The starting design is a nanobody against the large ribosomal subunit protein bL21. All structures and binding effects described here are computed, and none has been measured.

Target: MYAVFQSGGKQHRVAEGQTVRLEKIEVAPGESVEFGDILMVSNGEDVKIGTPFVSGGKVTAEVVTHGRGEKVKIVKFRRRKHSRTQMGHRQWFTEVKITGISA

Starting nanobody: QVQLQESGGGSVQAGGSLTLSCAASGYIDESWNMGWFRQAPGKENEGVAAIYRREGAITYADSVKGRFTISRDNAKDTVYLRMNSLKPEDTAIYYCASSRRFDLRNNDADYWGQGTQVTVSS

The two are predicted to dock like this:
Amino acid sequence: MYAVFQSGGKQHRVAEGQTVRLEKIEVAPGESVEFGDILMVSNGEDVKIGTPFVSGGKVTAEVVTHGRGEKVKIVKFRRRKHSRTQMGHRQWFTEVKITGISA
Amino acid sequence: QVQLQESGGGSVQAGGSLTLSCAASGYIDESWNMGWFRQAPGKENEGVAAIYRREGAITYADSVKGRFTISRDNAKDTVYLRMNSLKPEDTAIYYCASSRRFDLRNNDADYWGQGTQVTVSS
């Protein structure tokens, strides 16, 4: 069984037990969250497709941690000589573990 | 400016149900999260439920999990709190709140409603 849900303008294909990094959600590690913007749910033979969301669809997860992602490298050409400036920009994320899928 | 108006409070017997509404008006978009806090007599304000609109995420306080359901009307800036299996301990003033950074553990939201009383008699 898997689901595709929408969070933070992105789509995530998940199965129970999987961890996934999402846009930051202000919920403490160890706490539960639910996602209701479910685009599809597949139970092998039974596939439900949302219009746009599956009625009664739900994905539950537990917050594992929050963090900042890897820096986005911004390489600027400043001189003809050996010179490179890297500027980091980190995106905050929330890592969750999928605990349930229903529809 | 954002304004929040709660409705739906009242008195019920233990085991009963109520649904609270919170209508938001003014300039508000998906970046504003909404939720419910409550303050029982003689107690600190506590978070009840939150909906993270852009993320599509919902969370609940442990004390209400399985009994309360938060939802929204996608066509309106309205959030609902459906409260089932009510207990005397749920008696409180319920406040709607909205903030870009919304955390049920933090009572520092940007906008608050005036509150609606919920009374559960045994």

Numbering runs sequentially along each chain; the target residues discussed go up to 37, and the binder's begin at 52. CDR2 makes most of the contacts. Tyr52, Glu55, Ala57 and Thr59 cover a hydrophobic patch formed by the target's Ile25, Val27 and Phe35, while Arg54 and Ile58 make main-chain hydrogen bonds to Gly8 and Glu34. In CDR3, Arg101 forms a salt bridge with target Glu26, Asp103 lies near the same carboxylate, and Arg105 rests on Ala28.

## Candidate 1

Glu55→Asp is expected to reduce affinity sharply. The glutamate lies against target Ile25 and hydrogen-bonds to Ser7 through its backbone. Aspartate may be too short to keep that packing, but no reliable pose emerges to confirm this.

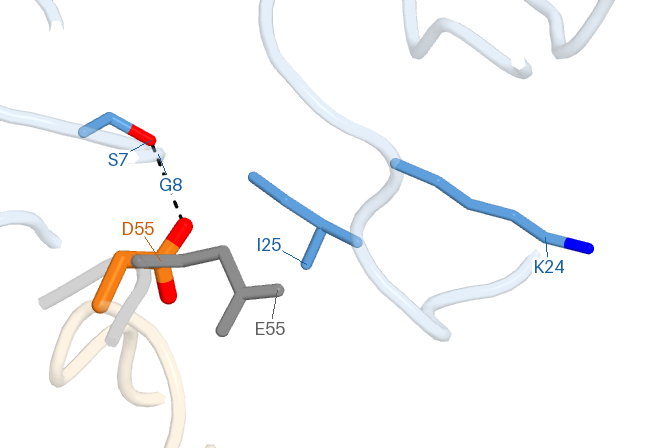
Glu55→Asp near target Ser7, Gly8, Lys24 and Ile25, with the old side chain gray, the new one orange and target residues blue. Here and below, any dashes link polar atoms that lie close in one sampled model; the description keeps to bonds found in a majority of the models.

## Candidate 2

With Arg54→Ile, computed binding goes down. Arginine's contact here is a main-chain hydrogen bond to target Gly8, which isoleucine could also make. The variant cannot be placed with confidence, leaving the cause unclear.

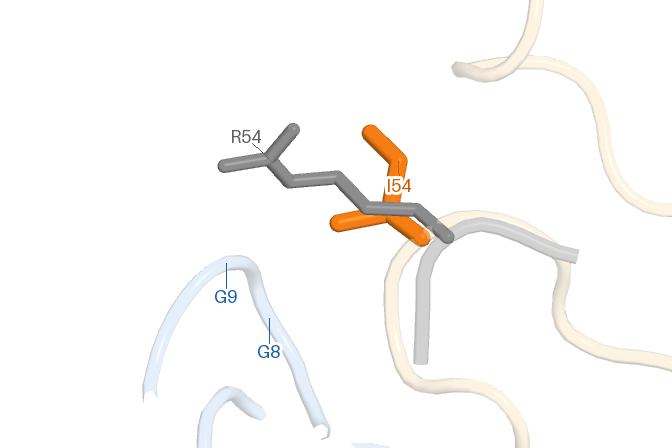
Arg54→Ile beside target Gly8 and Gly9.

## Candidate 3

Asp103→Arg is computed to be favorable and becomes the running best. The aspartate holds a negative charge near target Glu26, whereas arginine packs against that residue and forms a salt bridge. Replacing repulsion with attraction is the likely benefit. Binder Arg105 also gains a salt bridge to Glu31.

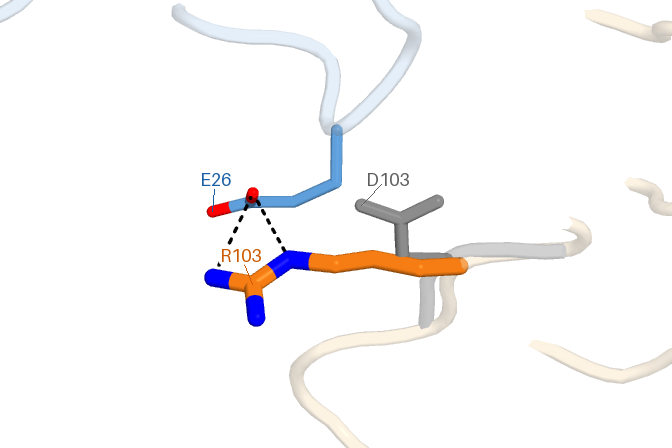
Asp103→Arg beside target Glu26.

## Candidate 4

Predicted affinity falls steeply with Tyr52→Arg. The tyrosine spans target Ile25, Glu26 and Val27 and hydrogen-bonds to the Glu26 backbone. Arginine yields no dependable pose, plausibly because a flexible, charged chain covers this largely nonpolar surface less well than a ring.

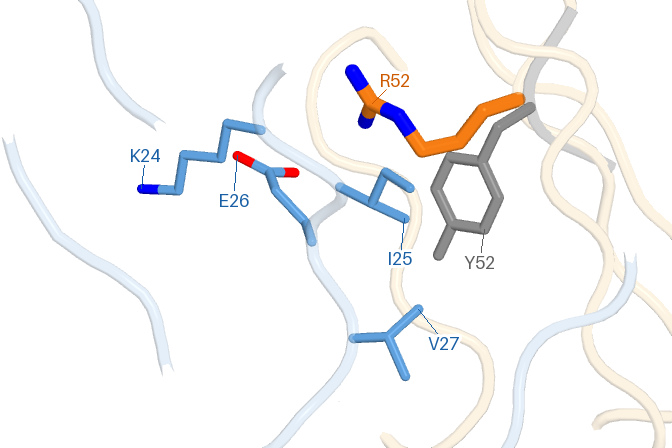
Tyr52→Arg with target Lys24, Ile25, Glu26 and Val27.

## Candidate 5

Ile58→Leu + Phe102→Tyr is predicted to be damaging. Leu58 keeps the main-chain bond to target Glu34, and Tyr102 packs on Glu26, which phenylalanine only grazes. However, Thr59 loses its hydrogen bond to Ser32 and Arg101 its bridge to Glu26. Either substitution could be responsible.

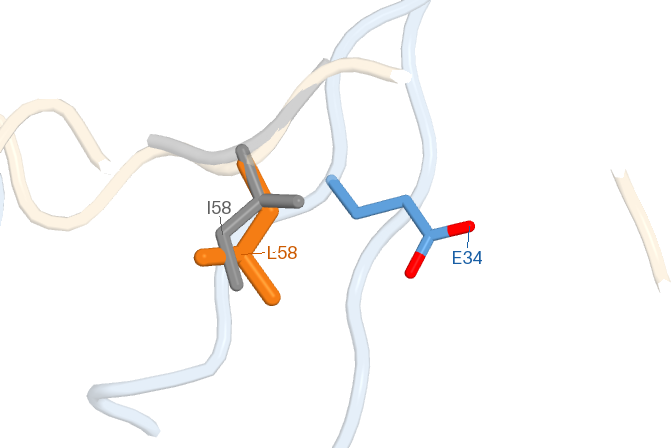
Ile58→Leu beside target Glu34.

## Candidate 6

Arg54→Ile, now in the Arg103 background, is expected to reduce affinity greatly. In this running best, Arg54 also forms a salt bridge with target Glu23. Isoleucine preserves the packing and main-chain bond at Gly8, which points to the missing charge pair as the cost.

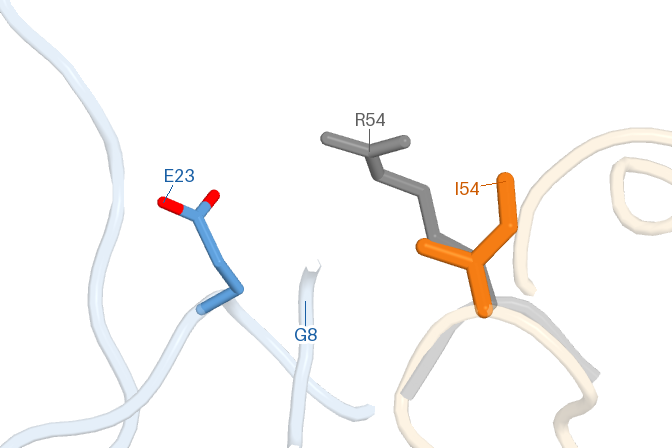
Arg54→Ile with target Gly8 and Glu23.

## Candidate 7

Ala57→His is computed to be unfavorable. Histidine still touches target Ile25 and Phe35, but the binder shifts. Despite new hydrogen bonds to Gly8 and Gly36, Tyr52 loses its hold on Ile25 and Glu26. The ring seems too large for the space alanine occupies.

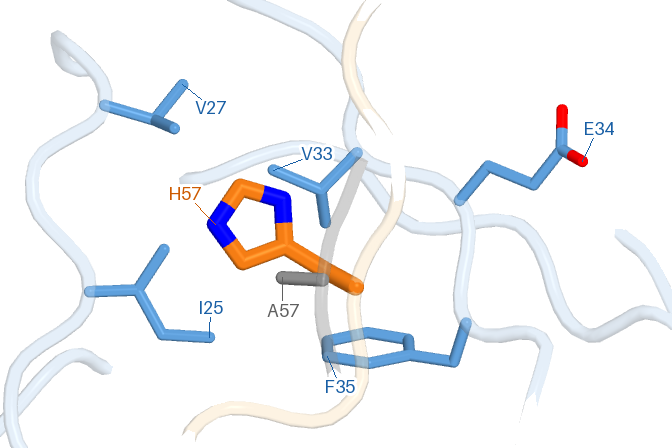
Ala57→His among target Ile25, Val27, Val33, Glu34 and Phe35.

## Candidate 8

Arg105→Lys is predicted to be tolerated, with no real change, and is not carried forward. Both residues form a salt bridge with target Glu31, so either positive group appears to serve.

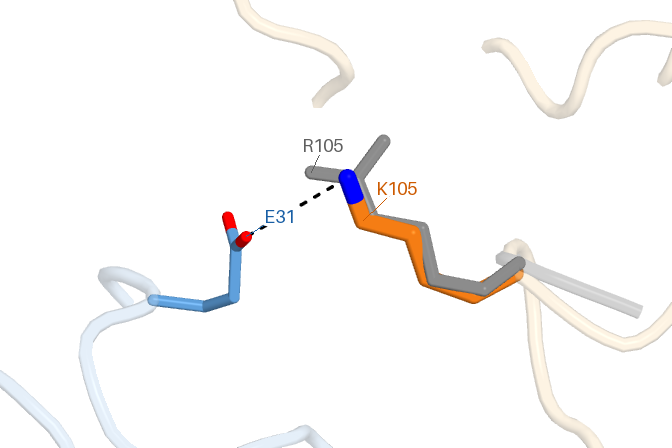
Arg105→Lys beside target Glu31.

## Candidate 9

For Gly56→Ser + Arg101→Trp, predicted affinity falls. Serine packs on and hydrogen-bonds to target Asp37, which glycine only brushes. Tryptophan gives up the Glu26 salt bridge and scarcely reaches that residue, while Ala57 loses contact with Ile25. The two effects cannot be separated.

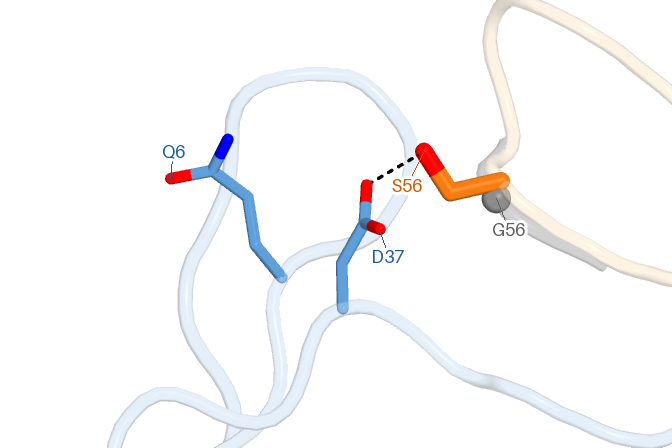
Gly56→Ser near target Gln6 and Asp37.

## Candidate 10

With Phe102→Leu, computed binding goes up, and this becomes the running best. Neither side chain does more than graze target Glu26. Arg101 moves away from the like-charged Lys24 but loses its Glu26 bridge, and Tyr60 comes off Glu34. These contacts do not explain the gain.

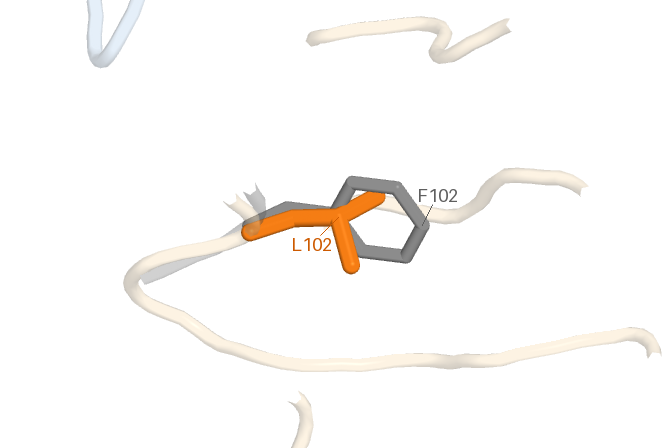
Phe102→Leu, with no target residue close enough to be drawn.

## Candidate 11

Thr59→Ile is predicted to be highly damaging. Isoleucine keeps the packing on target Val27 but has no hydroxyl to bond with the Ser32 backbone. New contacts form at Glu34 and Asp37, yet Tyr52 leaves Val27 and Arg54 leaves Gly8, suggesting that threonine helps position the whole loop.

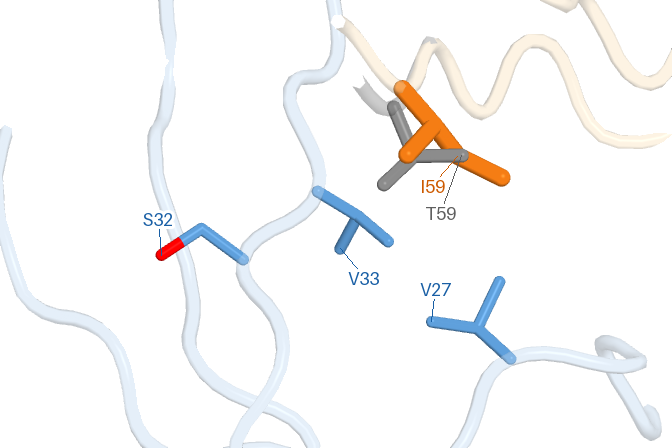
Thr59→Ile with target Val27, Ser32 and Val33.

## Candidate 12

Glu55→Gln + Gly56→Ala is expected to enhance affinity, and both join the running best. Glutamine retains the contacts with target Ser7 and Ile25 and adds a hydrogen bond to the Lys24 backbone, which its amide can donate and a carboxylate cannot. Ala56 packs on Asp37, where glycine makes little contact, and Arg54 now packs on Glu23. Either substitution, or both, may supply the gain.

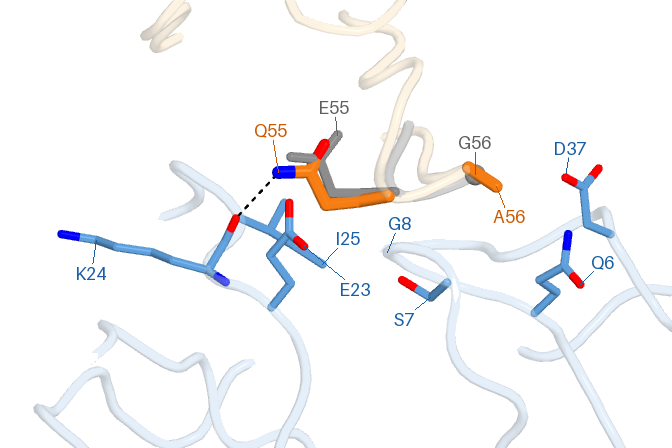
Glu55→Gln + Gly56→Ala with target Gln6, Ser7, Gly8, Glu23, Lys24, Ile25 and Asp37.

## Candidate 13

Computed binding goes down drastically with Arg54→Leu + Gln55→Pro, and no convincing pose remains. Leucine cannot form a salt bridge with target Glu23. Proline lacks both a backbone NH and the amide that bonds to Lys24. Either loss could plausibly unseat CDR2.

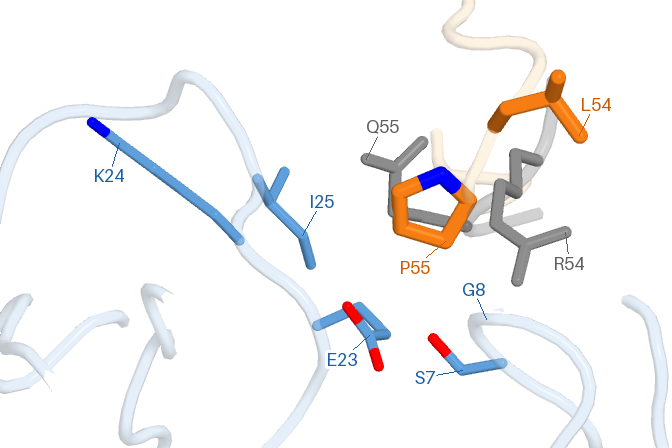
Arg54→Leu + Gln55→Pro with target Ser7, Gly8, Glu23, Lys24 and Ile25.

## Candidate 14

Leu102→Glu + Arg103→Leu is computed to be strongly unfavorable. Glu102 presses a negative charge against target Glu26, while Leu103 gives up the salt bridge and makes no lasting contact. Both changes probably work against this acidic site, though their shares are unknown.

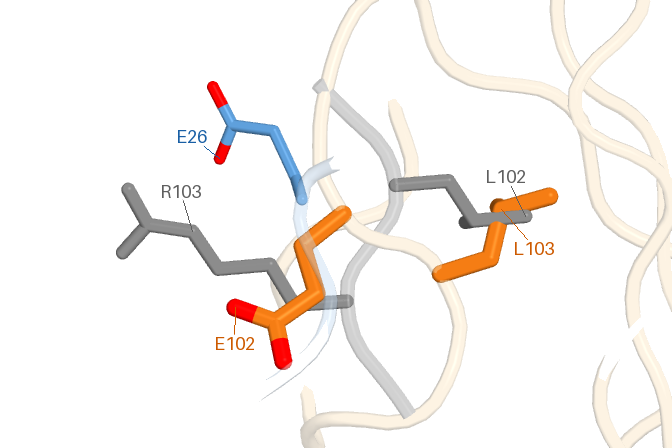
Leu102→Glu + Arg103→Leu beside target Glu26.

## Candidate 15

With Gln55→Tyr, predicted affinity falls a long way. The ring packs on target Glu23 and Ile25, but the hydrogen bonds to Ser7 and Lys24 disappear, and Arg54 loses part of its hold on Gly8. Added bulk appears a poor exchange for those bonds.

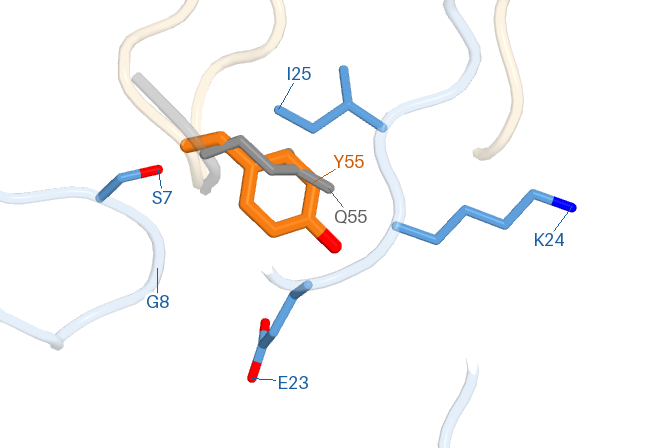
Gln55→Tyr with target Ser7, Gly8, Glu23, Lys24 and Ile25.

## Candidate 16

Thr59→Gly is expected to reduce affinity. Glycine loses both the packing on target Val27 and the hydrogen bond to Ser32. Taken with the larger penalty for isoleucine, this suggests that the site suits a compact side chain with a hydroxyl.

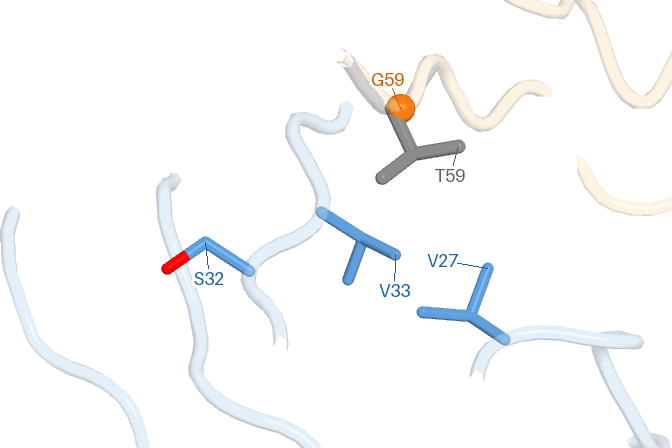
Thr59→Gly with target Val27, Ser32 and Val33.

## Candidate 17

Gln55→Lys is predicted to be damaging. Lysine keeps glutamine's contacts with target Ser7, Lys24 and Ile25 and adds packing on Glu23, so lost contacts are not the explanation. Partly burying a charge may cost more than burying a neutral amide.

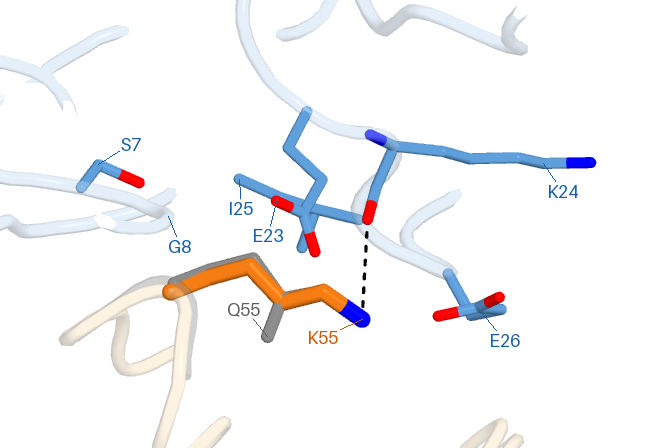
Gln55→Lys with target Ser7, Gly8, Glu23, Lys24, Ile25 and Glu26.

## Candidate 18

Arg101→Ile leaves computed binding essentially unchanged and is not kept. In the running best, Arg101 again bridges to target Glu26 but also lies near Lys24. Isoleucine keeps the Glu26 packing and drops both the attraction and the repulsion, which may roughly cancel. Tyr60 also regains contact with Glu34.

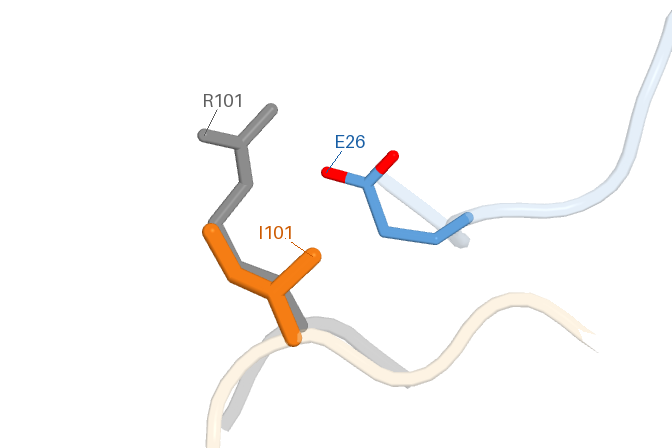
Arg101→Ile beside target Glu26.

## The final design

The overall best is candidate 12, carrying Glu55→Gln, Gly56→Ala, Phe102→Leu and Asp103→Arg. Its predicted affinity is far above that of the start, and its interface is modelled with confidence.

Final nanobody: QVQLQESGGGSVQAGGSLTLSCAASGYIDESWNMGWFRQAPGKENEGVAAIYRRQAAITYADSVKGRFTISRDNAKDTVYLRMNSLKPEDTAIYYCASSRRLRLRNNDADYWGQGTQVTVSS

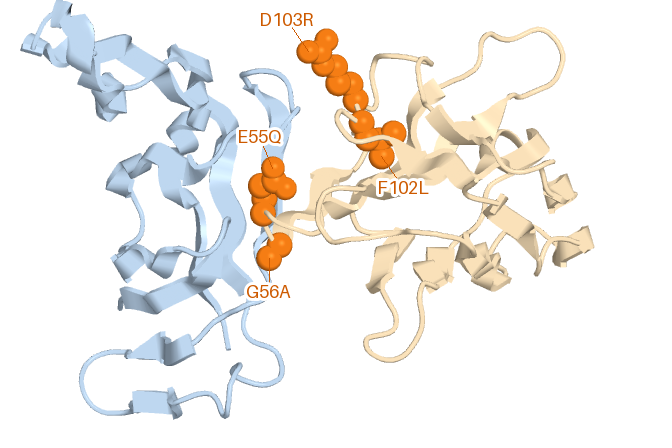
The whole final complex, with the target pale blue, the binder pale orange and side chains that differ from the start as orange spheres.

## What this target wants

The predictions favor a closely fitted CDR2 over the target's Ile25, Val27 and Phe35, with tyrosine at binder position 52, a small residue at 57 and threonine at 59 to reach the Ser32 backbone. Position 58 contributes a main-chain bond to Glu34. At 55, neutral glutamine, together with Ala56, fares best, packing on Ile25 while bonding to the Lys24 backbone.

Around this core, the predictions favor positive charge facing the target's glutamates: Arg54 at Glu23, Arg103 at Glu26, and arginine or lysine at 105 for Glu31. Position 101 accepts isoleucine in place of arginine, and leucine is preferred to phenylalanine at 102 for reasons that remain unclear.

The changes predicted to be worth avoiding are negative charge near Glu26, arginine at 52, aliphatic residues at 54, aspartate, lysine or tyrosine at 55, bulk at 57, and loss of the hydroxyl at 59.